# Nanobody variants against a Xylariales defective in cullin neddylation protein

Target, defective in cullin neddylation protein from Xylariales: MPPSTSQKALIDHFVARTGTDRKRAERLLKAAGWDLEASLRSNYPHSAGPSESSLKAQFESLRTSEDSADTMGADSTMSYLQQLGVSLDDASMFLGLQVLQAEKIGELSKERFVKSWKEANVEGDVTHQKNYIANKLRLMSTDPKIFRDVYRHAFVLGKEGEARAVTLEMAETFWQILFAAPGRPWVGSQTGINWLEQWLAFLTEKWTRTVSKDMWNQTYEFATKSIEDESLSFWSEDGAWPGVIDQFVAWYNEKRSATGAMEVDS

Starting nanobody (both chains are numbered sequentially): EVQLVESGGGLVQPGRSLTLSCAASGFSFRYTAMGWYRQAPGKQRELVAAIYKKETDYADSVKGRFTISRDNAKNSIYLQMNSLRPEDTALYYCARQLSKNSTALAVWGQGTQVTVSS

Folding the sequences together gives this model.
Amino acid sequence: MPPSTSQKALIDHFVARTGTDRKRAERLLKAAGWDLEASLRSNYPHSAGPSESSLKAQFESLRTSEDSADTMGADSTMSYLQQLGVSLDDASMFLGLQVLQAEKIGELSKERFVKSWKEANVEGDVTHQKNYIANKLRLMSTDPKIFRDVYRHAFVLGKEGEARAVTLEMAETFWQILFAAPGRPWVGSQTGINWLEQWLAFLTEKWTRTVSKDMWNQTYEFATKSIEDESLSFWSEDGAWPGVIDQFVAWYNEKRSATGAMEVDS
Amino acid sequence: EVQLVESGGGLVQPGRSLTLSCAASGFSFRYTAMGWYRQAPGKQRELVAAIYKKETDYADSVKGRFTISRDNAKNSIYLQMNSLRPEDTALYYCARQLSKNSTALAVWGQGTQVTVSS
Repeated sequence: MPPSTSQKALIDHFVARTGTDRKRAERLLKAAGWDLEASLRSNYPHSAGPSESSLKAQFESLRTSEDSADTMGADSTMSYLQQLGVSLDDASMFLGLQVLQAEKIGELSKERFVKSWKEANVEGDVTHQKNYIANKLRLMSTDPKIFRDVYRHAFVLGKEGEARAVTLEMAETFWQILFAAPGRPWVGSQTGINWLEQWLAFLTEKWTRTVSKDMWNQTYEFATKSIEDESLSFWSEDGAWPGVIDQFVAWYNEKRSATGAMEVDS
Repeated sequence: EVQLVESGGGLVQPGRSLTLSCAASGFSFRYTAMGWYRQAPGKQRELVAAIYKKETDYADSVKGRFTISRDNAKNSIYLQMNSLRPEDTALYYCARQLSKNSTALAVWGQGTQVTVSS
């Protein structure tokens, strides 16, 4: 007998959730009495989403006796990130922490662990989680929204307690990691200006303050534009850039002028 | 890949001196916080000294005896250890840190053994 209108809708949903063909979807749904969720649980468990209890059990297996009952500390978090296939010395670490919705560097609460994998719709096992991370890391090179979200989340990781800012020391370390592959190298696309080195040199000479959320976010926006436009024509003094960016542009232009004047005199 | 290679450890008598070295590669050394840590058997790893640009910090137990320094041209940090005591015996680690206040997600070297005994 051909499927009814409501049965066709179940087939459509099953195909959308699983990627299988309609003949297979119909057969599996018939076998489950046309109960979509039961059919998915039995035949495509990863498409039905993870159970909260399986994620809680996984968290307990990752936690050690040195951790508190509801939180992985630095060692446990590092071990888990490595199991997920990220590197602790490049931007893939920040991608992993962003996916996990971590609130502090080197700490991962049970609540965030369970919430993040449920929202990602990923099974409570390292193999599925590693595959999810690997795919998202691959997409980060072609989807600027993925990297922007990773970059912006890093500010949350760098704050301490109730602070509204990140120390300059921590921000500089984070910039060096984020603005290198597999993150986004902050290098001019036209002549290869090493913008990151210029930025860090400027901060060393001229800046002693903490890094605010606005400064953090606007550095990303400035970096993105400066990669494609080494003349910095997108910038103006009366633009909405933070004062630190205005100071950087002035410092860079002065340095470039002094170098050019010296070369002409020689 | 970040790599940290410690050297200069050894067996020395109390009151003598040693210099530890850590050669770093795979990151922008000049602008990165670095530290020396040590771990005696059965104890937790503890800070010895840290450096960020020209700013230095020392554990109270080594202040006045140990000096951290850096050479940006050689991508290296050093620990000059003077007036060594038996309680300085430990495995000494070089670290690239995300923050001078935390070892969370730091990158560590393999360590170099310092043994102080008569």

All structures and binding effects described here, however plausible, are computed predictions rather than measurements.

1. For the Y52N/S99K variant, predicted affinity holds steady, and the starting design remains the baseline. In the binder's CDR2, Tyr52 lies against target Glu169 and hydrogen-bonds to Glu172, whereas Asn52 only grazes Glu169. In CDR3, Lys99 replaces the glancing contacts of serine with packing against target Glu160 and Met170 and a salt bridge to Glu160. A loss and a gain may cancel, although neither mutation is tested alone.

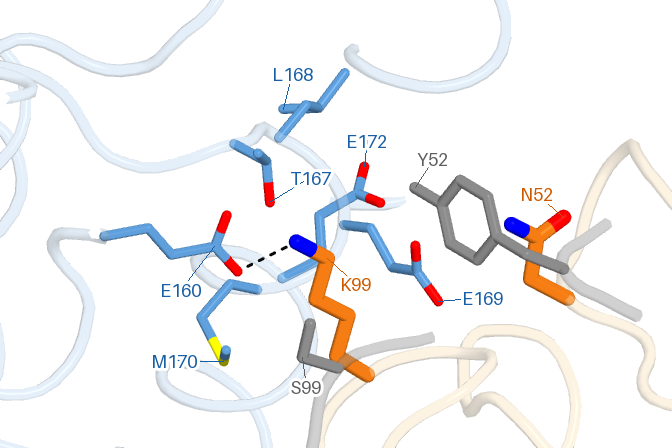
Y52N and S99K near target Glu160, Glu169, Met170 and Glu172, with old side chains gray, new ones orange and target residues blue. These views use one predicted model apiece and draw its polar contacts as dashes; only those that persist from model to model count as bonds in the text.

2. With Y31H, the binder is predicted to bind about as well as before, so the baseline stands. Tyr31 in CDR1 hydrogen-bonds to target Glu197 and rests against Glu197, Leu200 and Ala201. The smaller histidine retains only Leu200, adding a backbone hydrogen bond to target Gln176, while binder Lys53 loses its packing against target Thr204. The full reach of tyrosine appears dispensable here.

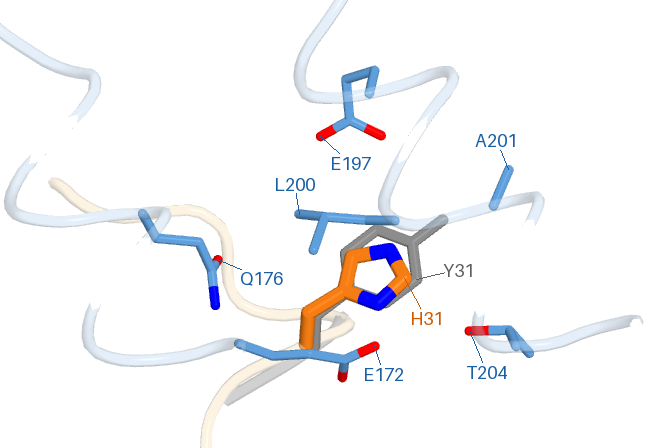
Y31H with target Gln176, Glu197, Leu200 and Ala201.

3. For K100R, the predicted outcome is a gain of affinity, and this variant becomes the baseline. Lys100 in CDR3 engages target Glu169 only through a backbone hydrogen bond. Arginine keeps that bond and adds packing and a salt bridge with the same glutamate. Its longer reach and broad guanidinium group probably suit the carboxylate better, even though the charge is unchanged.

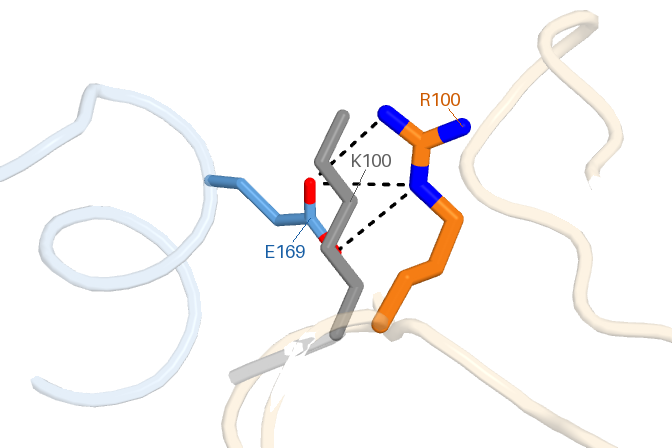
K100R beside target Glu169.

4. When Y52T is introduced, computed affinity for the target falls, and Tyr52 is retained. Threonine still contacts target Glu169, but the hydrogen bond to Glu172 disappears, presumably because the hydroxyl now sits too close to the backbone to reach. Packing also lapses between binder Tyr31 and target Glu197, and between binder Ser99 and Arg100 and target Glu169.

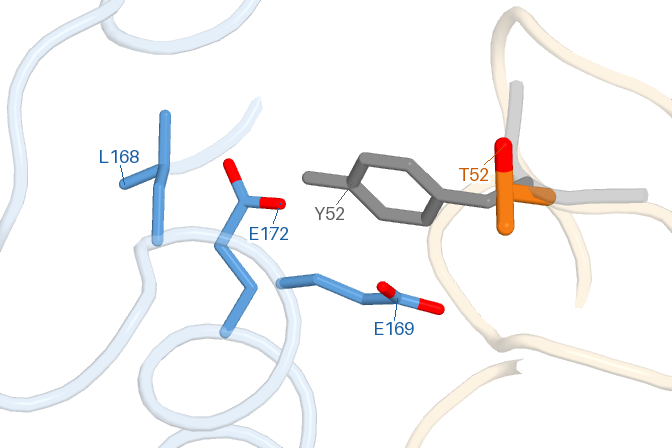
Y52T with target Leu168, Glu169 and Glu172.

5. The L105V mutant is expected to bind much as the baseline does and is not carried forward. At this CDR3 position, valine meets the same hydrophobic target residues as leucine: Met78, Met93 and Ile105. Elsewhere, binder Leu98 gains contact with target Met170, and binder Tyr31 loses a backbone hydrogen bond to target Gln176. The patch seems to tolerate a smaller nonpolar side chain.

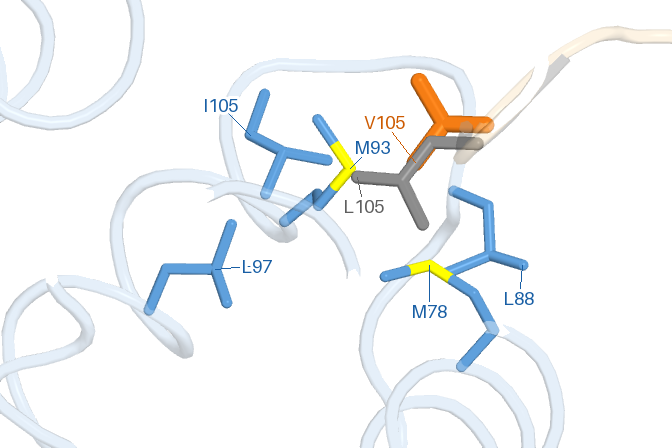
L105V among target Met78, Leu88, Met93, Leu97 and Ile105.

6. For the T32Q variant, modelled affinity is essentially unchanged, and the baseline keeps threonine. Thr32 in CDR1 hydrogen-bonds to target Gln176, whereas the longer glutamine lies against Thr173 and Gln176 without that bond. Binder Leu98 again picks up target Met170. The added packing may compensate, or the hydrogen bond may simply contribute little.

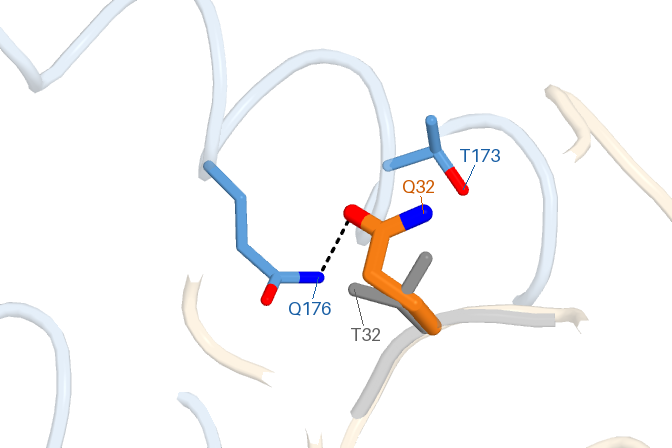
T32Q beside target Thr173 and Gln176.

7. With Y31W and R100G, the binder is predicted to bind far worse, and neither mutation is kept. Trp31 preserves the packing of tyrosine but lacks its hydrogen bond to target Glu197. Gly100 gives up the salt bridge, packing and backbone hydrogen bond to target Glu169, and merely brushes Met170. Nearby, binder Leu98 loses its hold on target Ile105 and Thr173, as does binder Ser99 on Glu169. New contacts from binder Ala33 to target Glu169 and from binder Arg96 to the target's Asp89 backbone do not make up the difference. Glycine may loosen CDR3, but this pair alone cannot apportion the loss.

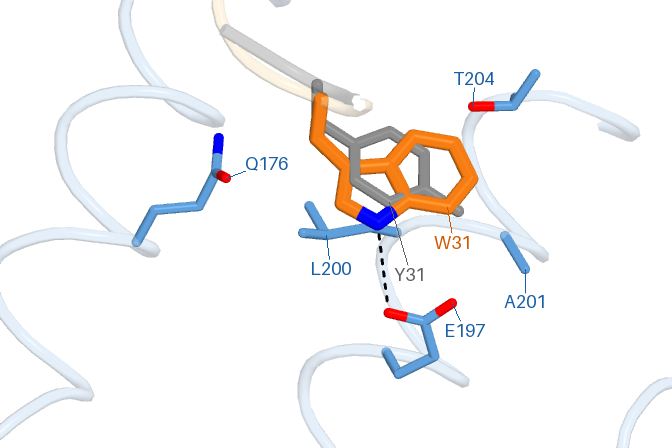
Y31W with target Gln176, Glu197, Leu200 and Ala201.

8. For S28T, the predicted outcome is no appreciable change in affinity, and the baseline stays as it is. Ser28 in CDR1 both touches and hydrogen-bonds to target Gln176. Threonine keeps the contact but not the bond, suggesting that this bond is worth little, as is common where water can substitute.

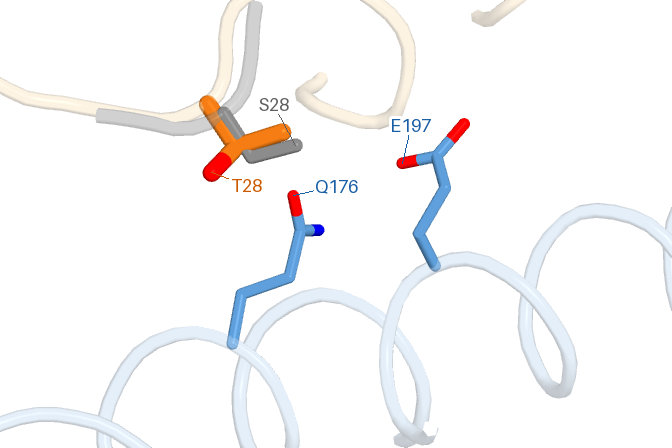
S28T near target Gln176 and Glu197.

9. When L105F is introduced, predicted affinity rises, and the mutation joins K100R in the baseline. Phenylalanine keeps the contacts of leucine with target Met78, Met93 and Ile105 and extends to Thr77, Leu81 and Gly106. Binder Leu98 also settles against target Thr173. The aromatic ring probably fills this largely hydrophobic site more completely than either leucine or valine.

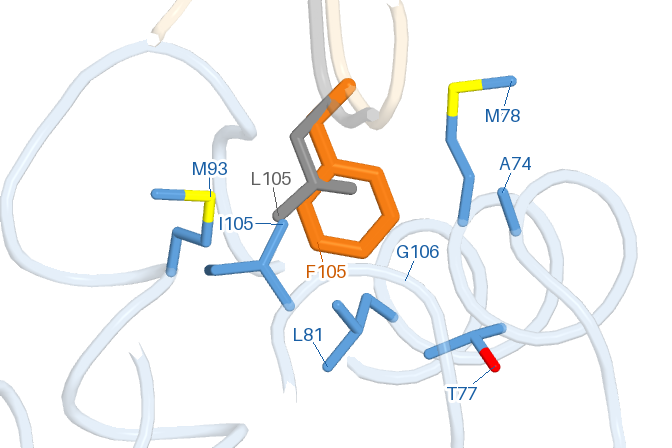
L105F among target Thr77, Met78, Leu81, Met93, Ile105 and Gly106.

10. The T32V/K53T mutant is expected to bind less tightly than the baseline and is set aside. Val32 lacks the hydroxyl of threonine and loses the hydrogen bond to target Gln176. In CDR2, Lys53 forms a salt bridge with target Glu172 and both contacts and hydrogen-bonds to Thr204, whereas Thr53 makes no lasting contact. Binder Glu55 also comes close to the like-charged target Glu169, binder Ser28 loses packing against Gln176, and binder Tyr31 disengages from target Glu197. Removing a positive charge from this acidic surface is a plausible cause, though neither mutation is isolated.

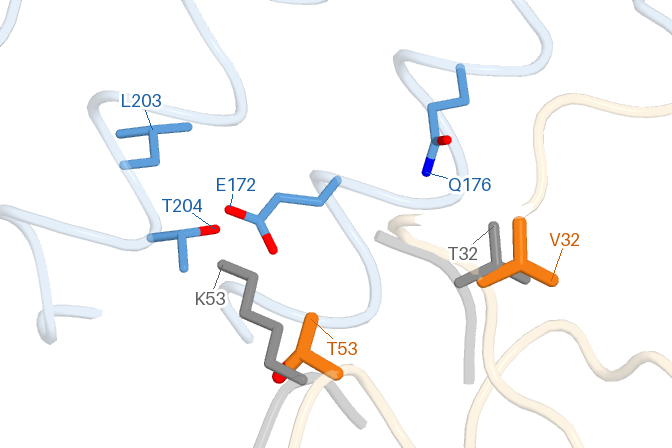
T32V and K53T with target Glu172, Gln176 and Thr204.

11. For T32Q, now on the Phe105 background, computed affinity holds steady, and Thr32 stays. Gln32 gives up the hydrogen bond to target Gln176 and this time only skims Thr173 and Gln176. Binder Ser28 also loses its packing against Gln176, and binder Tyr31 its backbone hydrogen bond to that residue. With little new packing to compensate, the result suggests that the Thr32 bond is not essential.

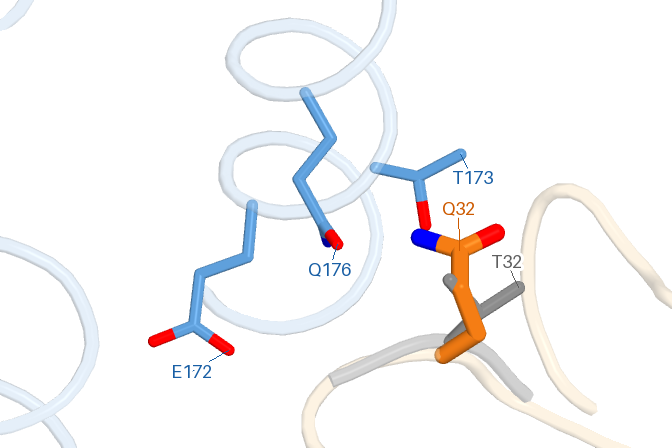
T32Q with target Glu172, Thr173 and Gln176.

12. With S28L and R30E, the binder is predicted to bind better, and both CDR1 mutations enter the baseline. Like serine, Leu28 contacts target Gln176, now with a backbone hydrogen bond, and it also reaches Leu196 and Glu197. Neither arginine nor glutamate at binder position 30 contacts the target consistently. Binder Tyr31 meanwhile loses its interactions with target Gln176 and Glu197. Burial of the larger nonpolar side chain may explain the gain, but an indirect effect of the charge reversal cannot be excluded.

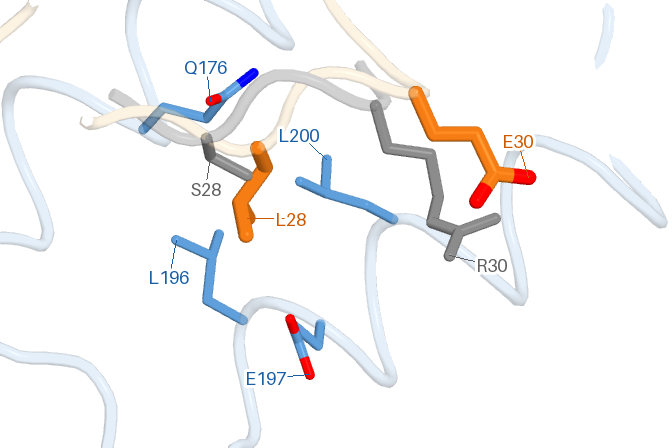
S28L and R30E, shown with target Gln176, Leu196, Glu197 and Leu200.

13. For Y31W alone, the predicted outcome is about the same affinity, so Tyr31 remains. Tryptophan keeps the packing against target Leu200 and Ala201, and adds hydrogen bonds to Thr204, to the Leu200 backbone and, through its own backbone, to Gln176. The contacts do not explain why no gain follows. This tolerance points to R100G as the likelier source of the loss in variant 7, although the backgrounds differ.

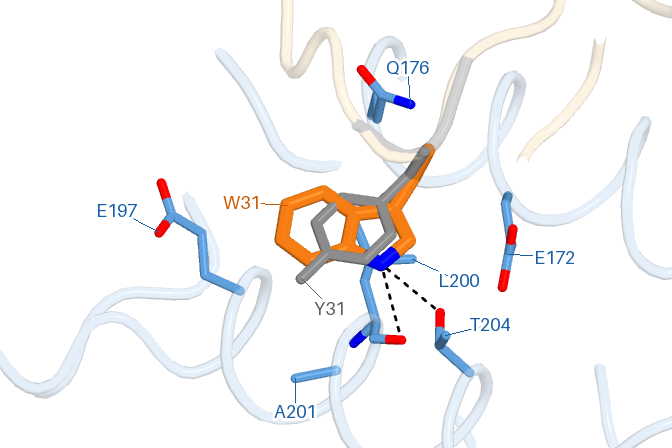
Y31W near target Gln176, Leu200, Ala201 and Thr204.

14. When Y52F is introduced, modelled affinity falls, and the baseline is unchanged. The ring still lies against target Glu169, but without the hydroxyl it cannot hydrogen-bond to Glu172. Binder Tyr31 regains its backbone bond to target Gln176, which does not offset the loss. Together with Y52T, this implicates the bond to Glu172 and supports the idea that S99K masks a cost of Y52N in variant 1.

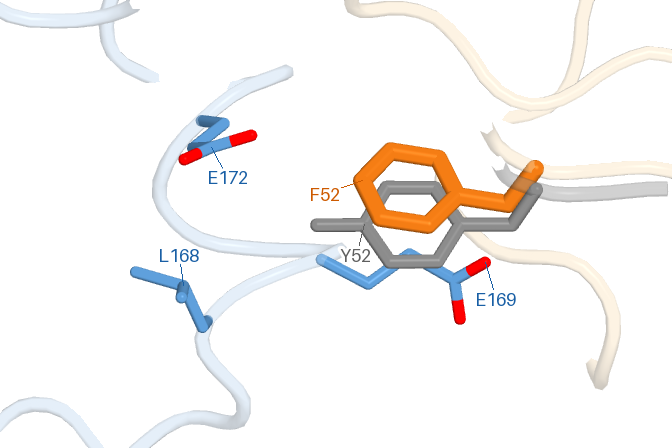
Y52F with target Leu168, Glu169 and Glu172.

The best design overall carries S28L, R30E, K100R and L105F. It is predicted to bind far better than the starting nanobody, and its interface is modelled with confidence.

Final sequence: EVQLVESGGGLVQPGRSLTLSCAASGFLFEYTAMGWYRQAPGKQRELVAAIYKKETDYADSVKGRFTISRDNAKNSIYLQMNSLRPEDTALYYCARQLSRNSTAFAVWGQGTQVTVSS

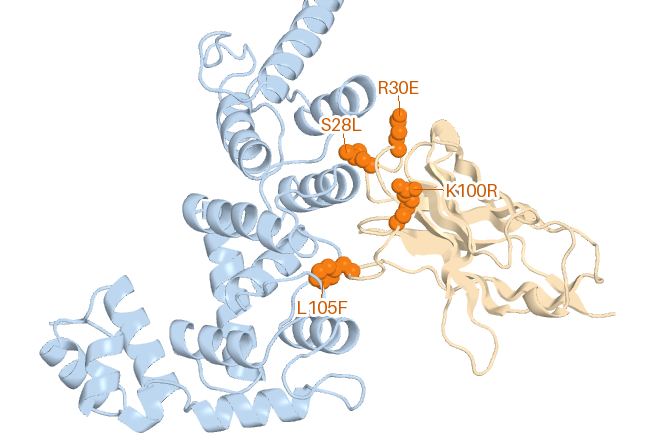
The final complex, with the target pale blue, the binder pale orange and the side chains that differ from the start as orange spheres.

The predictions favor a binder that meets the target's helical Glu169 and Glu172 with long basic or hydrogen-bonding side chains. Arginine is preferred to lysine at binder position 100, position 52 does best with tyrosine and its far-reaching hydroxyl, and Lys53 probably helps by bridging target Glu172 and Thr204. They also favor a large hydrophobic residue at binder position 105, where phenylalanine in the final model nestles among target Met78, Leu81, Leu88, Met93, Leu97 and Ile105. Binder Leu98, against target Ile105 and Phe174, and framework Val2, against target Asp89, extend the interface but are not varied.

In CDR1, the predictions favor Leu28, reaching toward target Leu196, in combination with Glu30. Binder position 31 accepts tyrosine, histidine or tryptophan, and position 32 accepts threonine or glutamine, so individual hydrogen bonds there appear to matter little. The changes to avoid are removing the Tyr52 hydroxyl and, on the evidence of paired mutations, placing glycine at position 100 or a short, uncharged residue at position 53.